Shaping a minibinder against a Cgcaxxgcc motif protein

The starting design is a 92-residue minibinder that lays its second and third helices against a largely helical surface of a Cgcaxxgcc motif protein from Akkermansiaceae. All structures and binding effects here are model predictions, and experiments might show something different.

Target sequence, possibly one domain of the protein: MTYPERALDFFHQGYNCAQSVLAAFADDLELTVPAALKLSSGFGAGIGRMRGVCGAFSALAMVAGFVRGNTTPDLDDKEAIFSLIRSLAAEFEQAHGSLICRDLLHLGNDVQESARPQARTAAYYASRPCEACIAFCAARGEQLLNRTAY

Starting design: RRDDDDDDDDRLRRYYTRKAEEARDAIRERLRRADEDDEPHLYYIIYIMASAIRALRMAEDGDEAREVYEIAAEMFDAALRRFREYRRRRRR

Co-folded model of the target and the binder:
Amino acid sequence: MTYPERALDFFHQGYNCAQSVLAAFADDLELTVPAALKLSSGFGAGIGRMRGVCGAFSALAMVAGFVRGNTTPDLDDKEAIFSLIRSLAAEFEQAHGSLICRDLLHLGNDVQESARPQARTAAYYASRPCEACIAFCAARGEQLLNRTAY
Amino acid sequence: RRDDDDDDDDRLRRYYTRKAEEARDAIRERLRRADEDDEPHLYYIIYIMASAIRALRMAEDGDEAREVYEIAAEMFDAALRRFREYRRRRRR
Repeated sequence: MTYPERALDFFHQGYNCAQSVLAAFADDLELTVPAALKLSSGFGAGIGRMRGVCGAFSALAMVAGFVRGNTTPDLDDKEAIFSLIRSLAAEFEQAHGSLICRDLLHLGNDVQESARPQARTAAYYASRPCEACIAFCAARGEQLLNRTAY
Repeated sequence: RRDDDDDDDDRLRRYYTRKAEEARDAIRERLRRADEDDEPHLYYIIYIMASAIRALRMAEDGDEAREVYEIAAEMFDAALRRFREYRRRRRR
């Protein structure tokens, strides 16, 4: 099963987009699946349904941090991980048009959101690019892992 | 006549599912030969139609099936245009 297939399998069980991506990498990140699910849980729906940064992208950023993140406060090391994240964001925006959940879902600026999640209906899936975003982020995360194998 | 409207709805759901599967499979074929830079973009495009196929299974009637497919097709076409533009810029 490919990483995109693993991630989408989590999503179809009802987990949010951040949980779906991060849980697909749990073993690679030295986490149990429950730990990965807990850690990522708040990042769904653009962080707690506030419709900010895409949860799938947030999880990709966590994978990138595990692979390349700084373990010192050195400025060059901090710059290196920030440069990587900015590159991944540019790639994501090229594929999807935005990093922002509200934009990706075409929600108006005046739409009120609550913490209550939506049911997974035909209308839910038909109107949303979430599965495509998850698939992109899982595929890209796999490439980050494979580059370290050089 | 038995439930002809139900039979027509089933036929429309199958028709749009087949169209979505054909579009998805065409991109899957490209993925088989894709370089590393293209792969995430092709997965994105594939899963627009994979999502549509799932939604089509849940569609209540033929009108909903058509609407689901038309939304997905617009997203699919837009994603293909962005992917072609991405590739063109990268090769320059």

Binder helix 2 supplies most of the interface, running from target Q143 past F136 and A132 to H12 and Y125. Helix 3 lies alongside, reaching from target A126 to Q94. Each candidate is made from the best design so far, called the template, and compared with it.

Binder Y43, on helix 2, rests against target P4, A135 and A139. What does Y43→M do?

Prediction: The effect is strongly negative, and the binder can no longer be placed with confidence. A flexible methionine probably cannot cover these small nonpolar residues as a flat ring does.

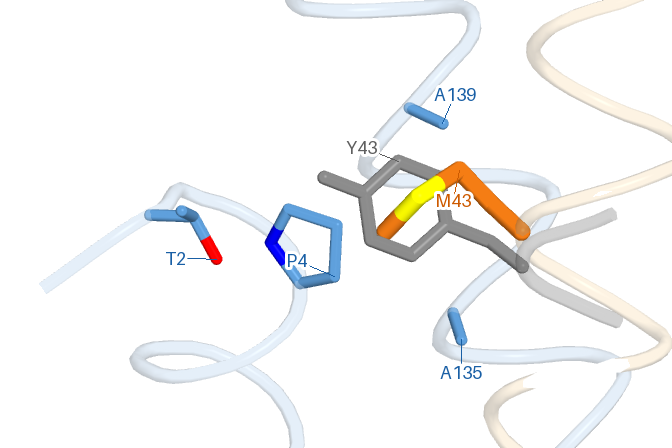
Y43→M is shown with the old side chain in gray, the new in orange, and target T2, P4, A135 and A139 in blue. Dashes in these pictures mark polar contacts in a single prediction; the discussion ignores those that don't recur across predictions.

One turn along, binder Y47 touches target L8, A132 and A135. How does Y47→W fare?

Prediction: This candidate comes out far behind, with no reliable binding mode. The space may suit a single ring better than the broader indole.

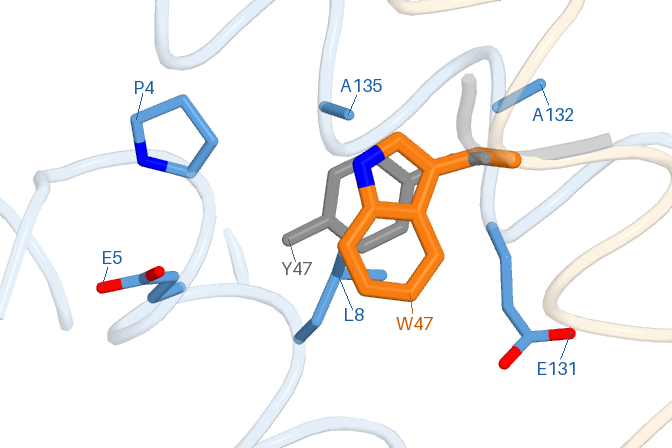
Y47→W is shown among target P4, E5, L8, E131, A132 and A135.

Binder S51 hydrogen-bonds to target E131 and the backbone of target Y125. What follows from S51→K?

Prediction: The modelled interface deteriorates sharply, leaving the placement uncertain. Lysine could in principle pair with the glutamate, but it is probably too long for the space serine occupies.

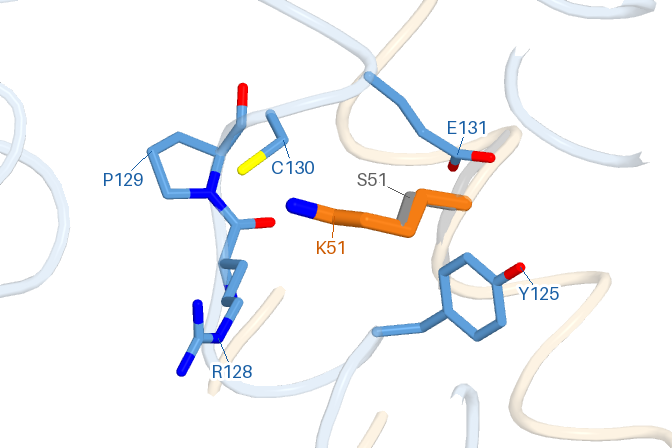
S51→K is laid onto the template's pose beside target Y125, R128, P129 and E131.

On helix 3, binder I71 only grazes target A126. What happens with I71→Y?

Prediction: The mutation is expected to hurt. Tyrosine reaches target A126 and S127, but binder E39 and R82 lose hydrogen bonds to target Q143 and A95, respectively, and binder M58 leaves target Y125. Accommodating the ring seems to disturb the fit elsewhere.

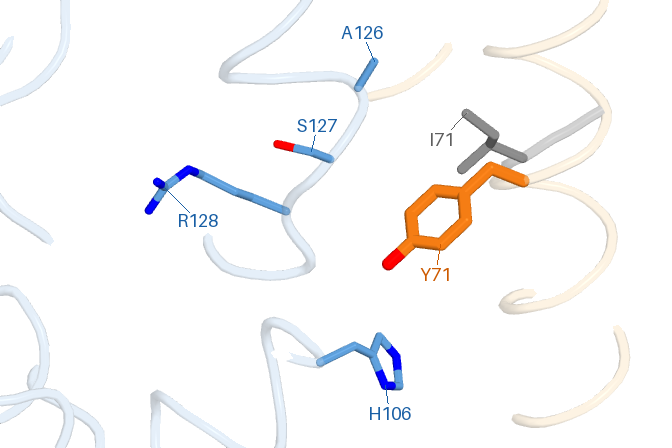
I71→Y is shown with target H106, A126, S127 and R128.

Binder R54 forms a salt bridge with target E131, hydrogen-bonds to target H12 and leans on target Y125. What does the charge reversal R54→E bring?

Prediction: The candidate scores far below the template and has no dependable placement. A likely cause is that the shorter, negative side chain repels E131 and cannot reproduce arginine's bond to H12.

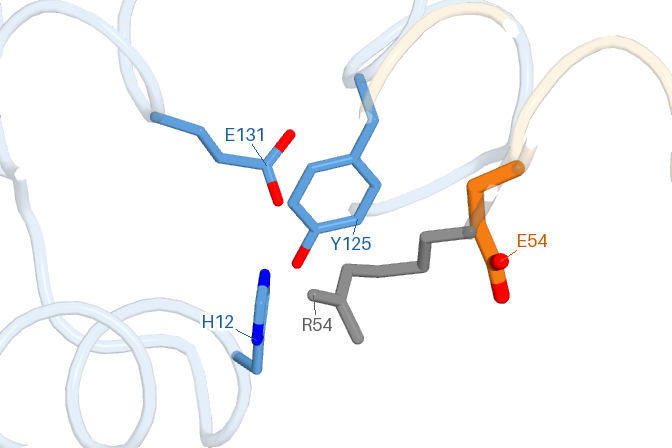
R54→E is shown with target H12, Y125 and E131.

Binder H41, on helix 2, sits against target Q94, A95 and F136. How does H41→F compare?

Prediction: The modelled interface improves greatly, and this candidate becomes the template. Phenylalanine keeps those neighbors and adds target E91. Binder Y44 gains a hydrogen bond to target H96 and binder R82 engages target Q94 more fully, though binder A55 leaves target A126. A nonpolar ring plausibly suits the A95 and F136 patch better than polar histidine.

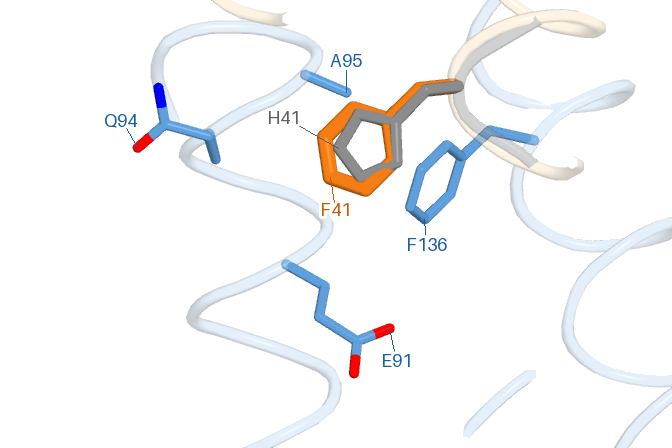
H41→F is shown with target E91, Q94, A95 and F136.

Binder Y86, on helix 3, lies against target Q94. What comes of removing its hydroxyl with Y86→F?

Prediction: The effect is negative. The ring still meets Q94, but binder R82 loses part of its hold on that residue, and binder F41 parts from target E91. The hydroxyl may help organize this polar edge, although it shows no hydrogen bond to the target.

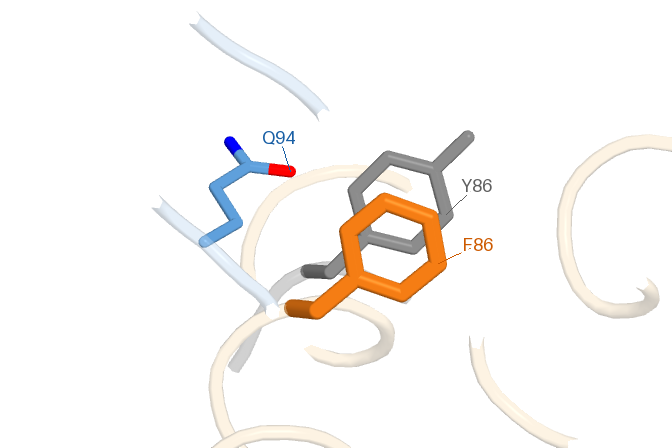
Y86→F is shown beside target Q94.

Binder Y44 touches target A95, H96, A132, C133 and F136, with a hydrogen bond to H96. Where does Y44→F land?

Prediction: It lands far behind the template, and no convincing complex emerges. One possibility is that a bulky ring is poorly tolerated beside H96 once it has no hydroxyl to offer.

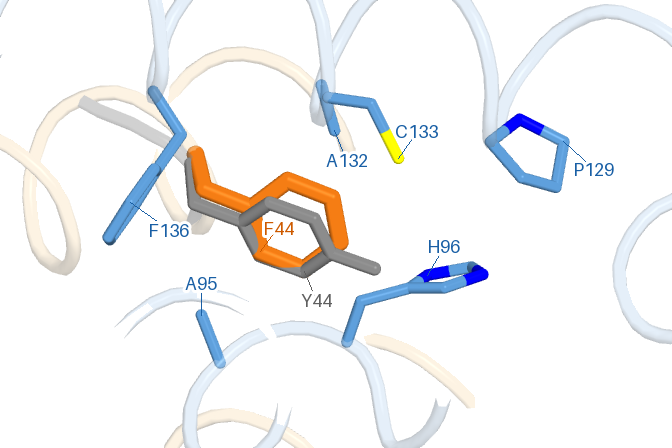
Y44→F is laid onto the template's pose among target A95, H96, A132, C133 and F136.

Binder R82 lies along target Q94, A95 and H96, hydrogen-bonding to the backbones of the first two. What does R82→L do?

Prediction: The mutation is expected to hurt badly, and the binder's position becomes uncertain. Backbone carbonyls near a helix end welcome hydrogen-bond donors, so leucine's lack of a side-chain donor is the likely problem.

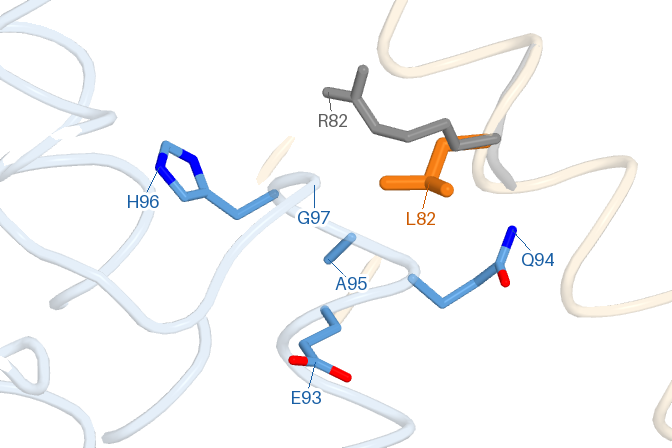
R82→L is laid onto the template's pose near target Q94, A95, H96 and G97.

Binder A52, on helix 2, makes no consistent contact with the target. Does A52→L matter?

Prediction: The candidate scores below the template. Leucine finds no lasting partner on the target either, yet the binder shifts. Its P40 moves from target F136 and R140 to Q94 and A95, its Y44 reaches target P129, and its E36 loses a backbone hydrogen bond to target Q143. The added bulk may alter how the binder's own helices fit together.

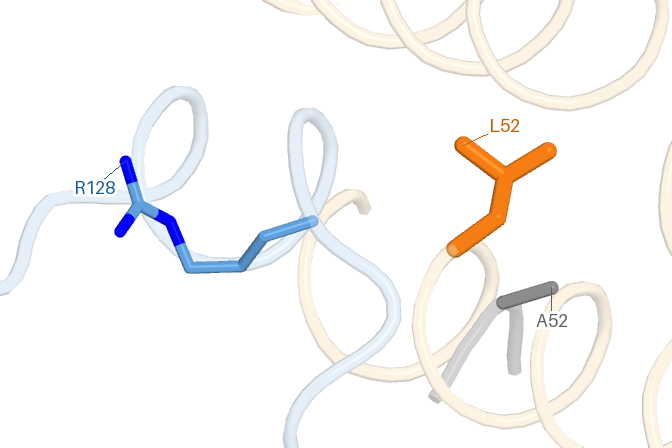
A52→L is shown with target R128.

Binder Y44 still spans the target from A95 and H96 to A132, C133 and F136. What happens when Y44→A trims it to a methyl group?

Prediction: The effect is positive, and A44 joins F41 in the template. Alanine touches only target A132 and F136, while binder F41 loses target E91 and binder R82 loses its bond to the backbone of target Q94. These contacts do not explain the gain, but the bond to target H96 is evidently dispensable. Perhaps a ring here carries a crowding cost that tyrosine partly repays with its hydroxyl, phenylalanine cannot repay, and alanine avoids.

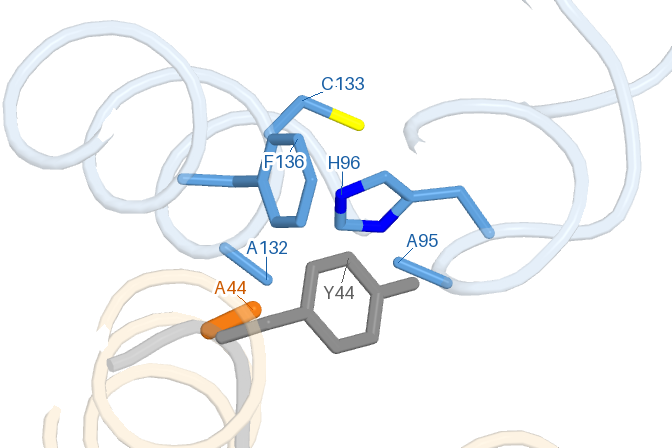
Y44→A is shown among target A95, H96, A132, C133 and F136.

Binder V68, on helix 3, meets target A126. How does V68→F fare?

Prediction: It comes out about level, so the template keeps valine. The ring spreads across target A122, A123 and A126, and binder R54 gains contact with target Y125. Extra coverage at this edge apparently adds little.

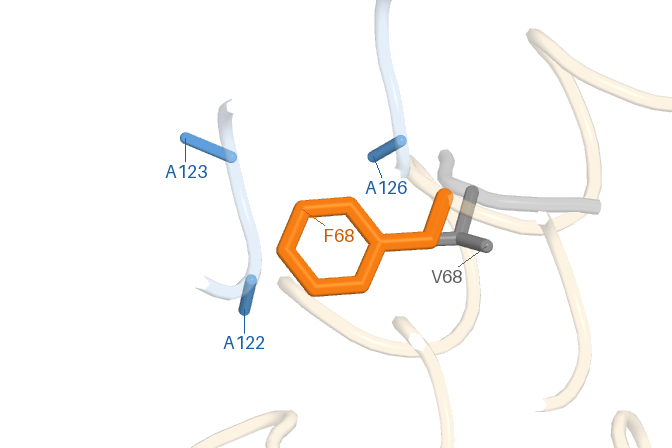
V68→F is shown with target A122, A123 and A126.

Binder I48, on helix 2, rests on target A132. What is the result of I48→A?

Prediction: The modelled interface deteriorates. Alanine scarcely reaches A132, and a new contact between binder A55 and target A122 does not compensate. Isoleucine's bulk probably fills useful space.

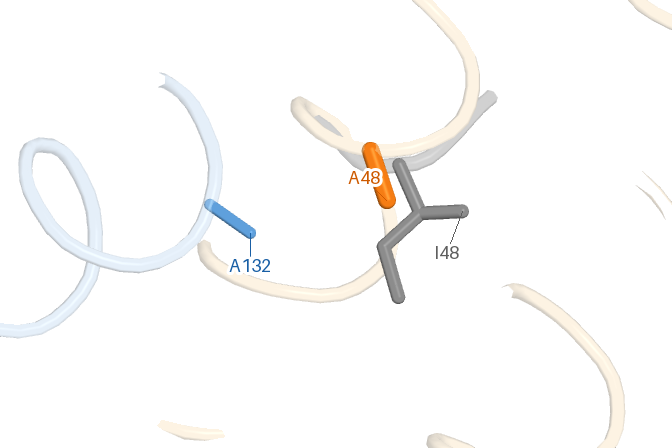
I48→A is shown beside target A132.

Binder M75, on helix 3, lies against target P129. What does M75→R change?

Prediction: The effect is roughly neutral, and methionine stays. Arginine exchanges the proline contact for hydrogen bonds to the backbones of target A126 and R128. Binder E36 and E39 gain interactions with target Q143, and binder A55 with target A122. The new bonds may merely offset the lost nonpolar contact and the cost of drawing a charge out of water.

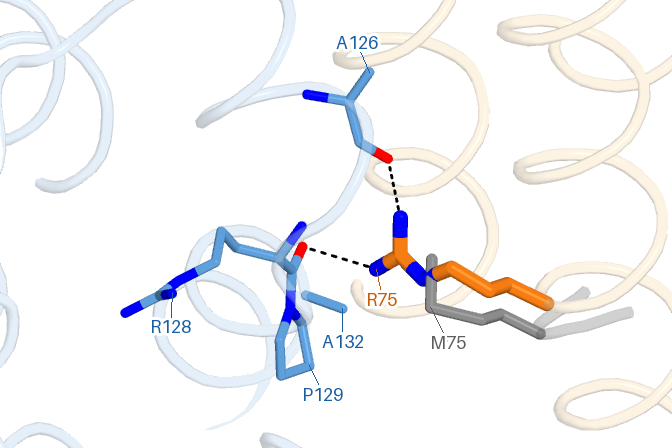
M75→R is shown with target A126, R128, P129 and A132.

Binder P40, early in helix 2, nestles among target F136, A139, R140 and Q143. How does P40→W compare?

Prediction: The candidate falls far below the template, with no trustworthy arrangement on the target. Tryptophan is probably too large for such a close approach, and proline may also help shape the helix.

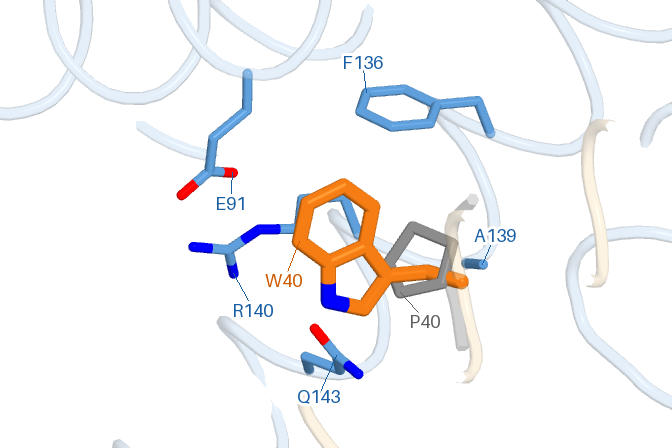
P40→W is shown with target E91, F136, A139, R140 and Q143.

The best design carries H41→F + Y44→A. It comes out far ahead of the start in the prediction, with a confidently modelled interface.

Final design: RRDDDDDDDDRLRRYYTRKAEEARDAIRERLRRADEDDEPFLYAIIYIMASAIRALRMAEDGDEAREVYEIAAEMFDAALRRFREYRRRRRR

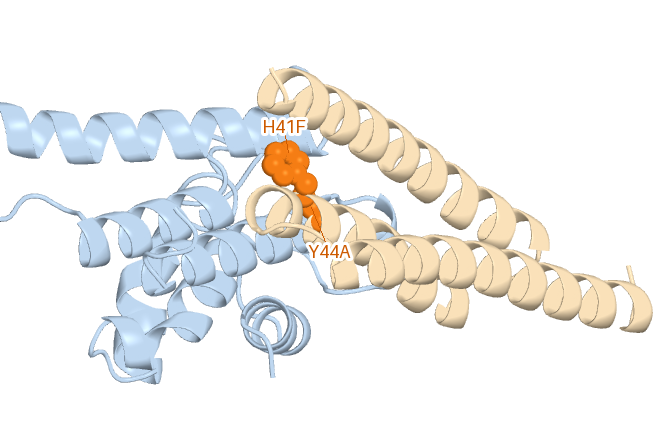
The whole final complex is shown with the target in pale blue, the binder in pale orange, and the side chains from H41→F + Y44→A as orange spheres.

Against this target, the predictions favor a binder whose helix 2 has closely matched side-chain sizes. Around target F136, that means compact P40, a nonpolar ring at binder position 41 and a small residue at 44. Further along, the binder does best keeping tyrosines at 43 and 47, hydrophobic bulk at 48, small polar S51 near target Y125 and E131, and positive R54 facing target H12. On helix 3, the predictions favor R82 and Y86 beside target Q94, while binder positions 68 and 75 tolerate the alternatives tried without benefit.

They disfavor much larger side chains at binder positions 40, 47, 51, 52 and 71, methionine at 43, alanine at 48, a negative charge at 54, leucine at 82, and phenylalanine at 44 or 86. Added contacts alone are a poor guide to predicted binding, so judge each side chain by how it fits its own site and what it disturbs elsewhere.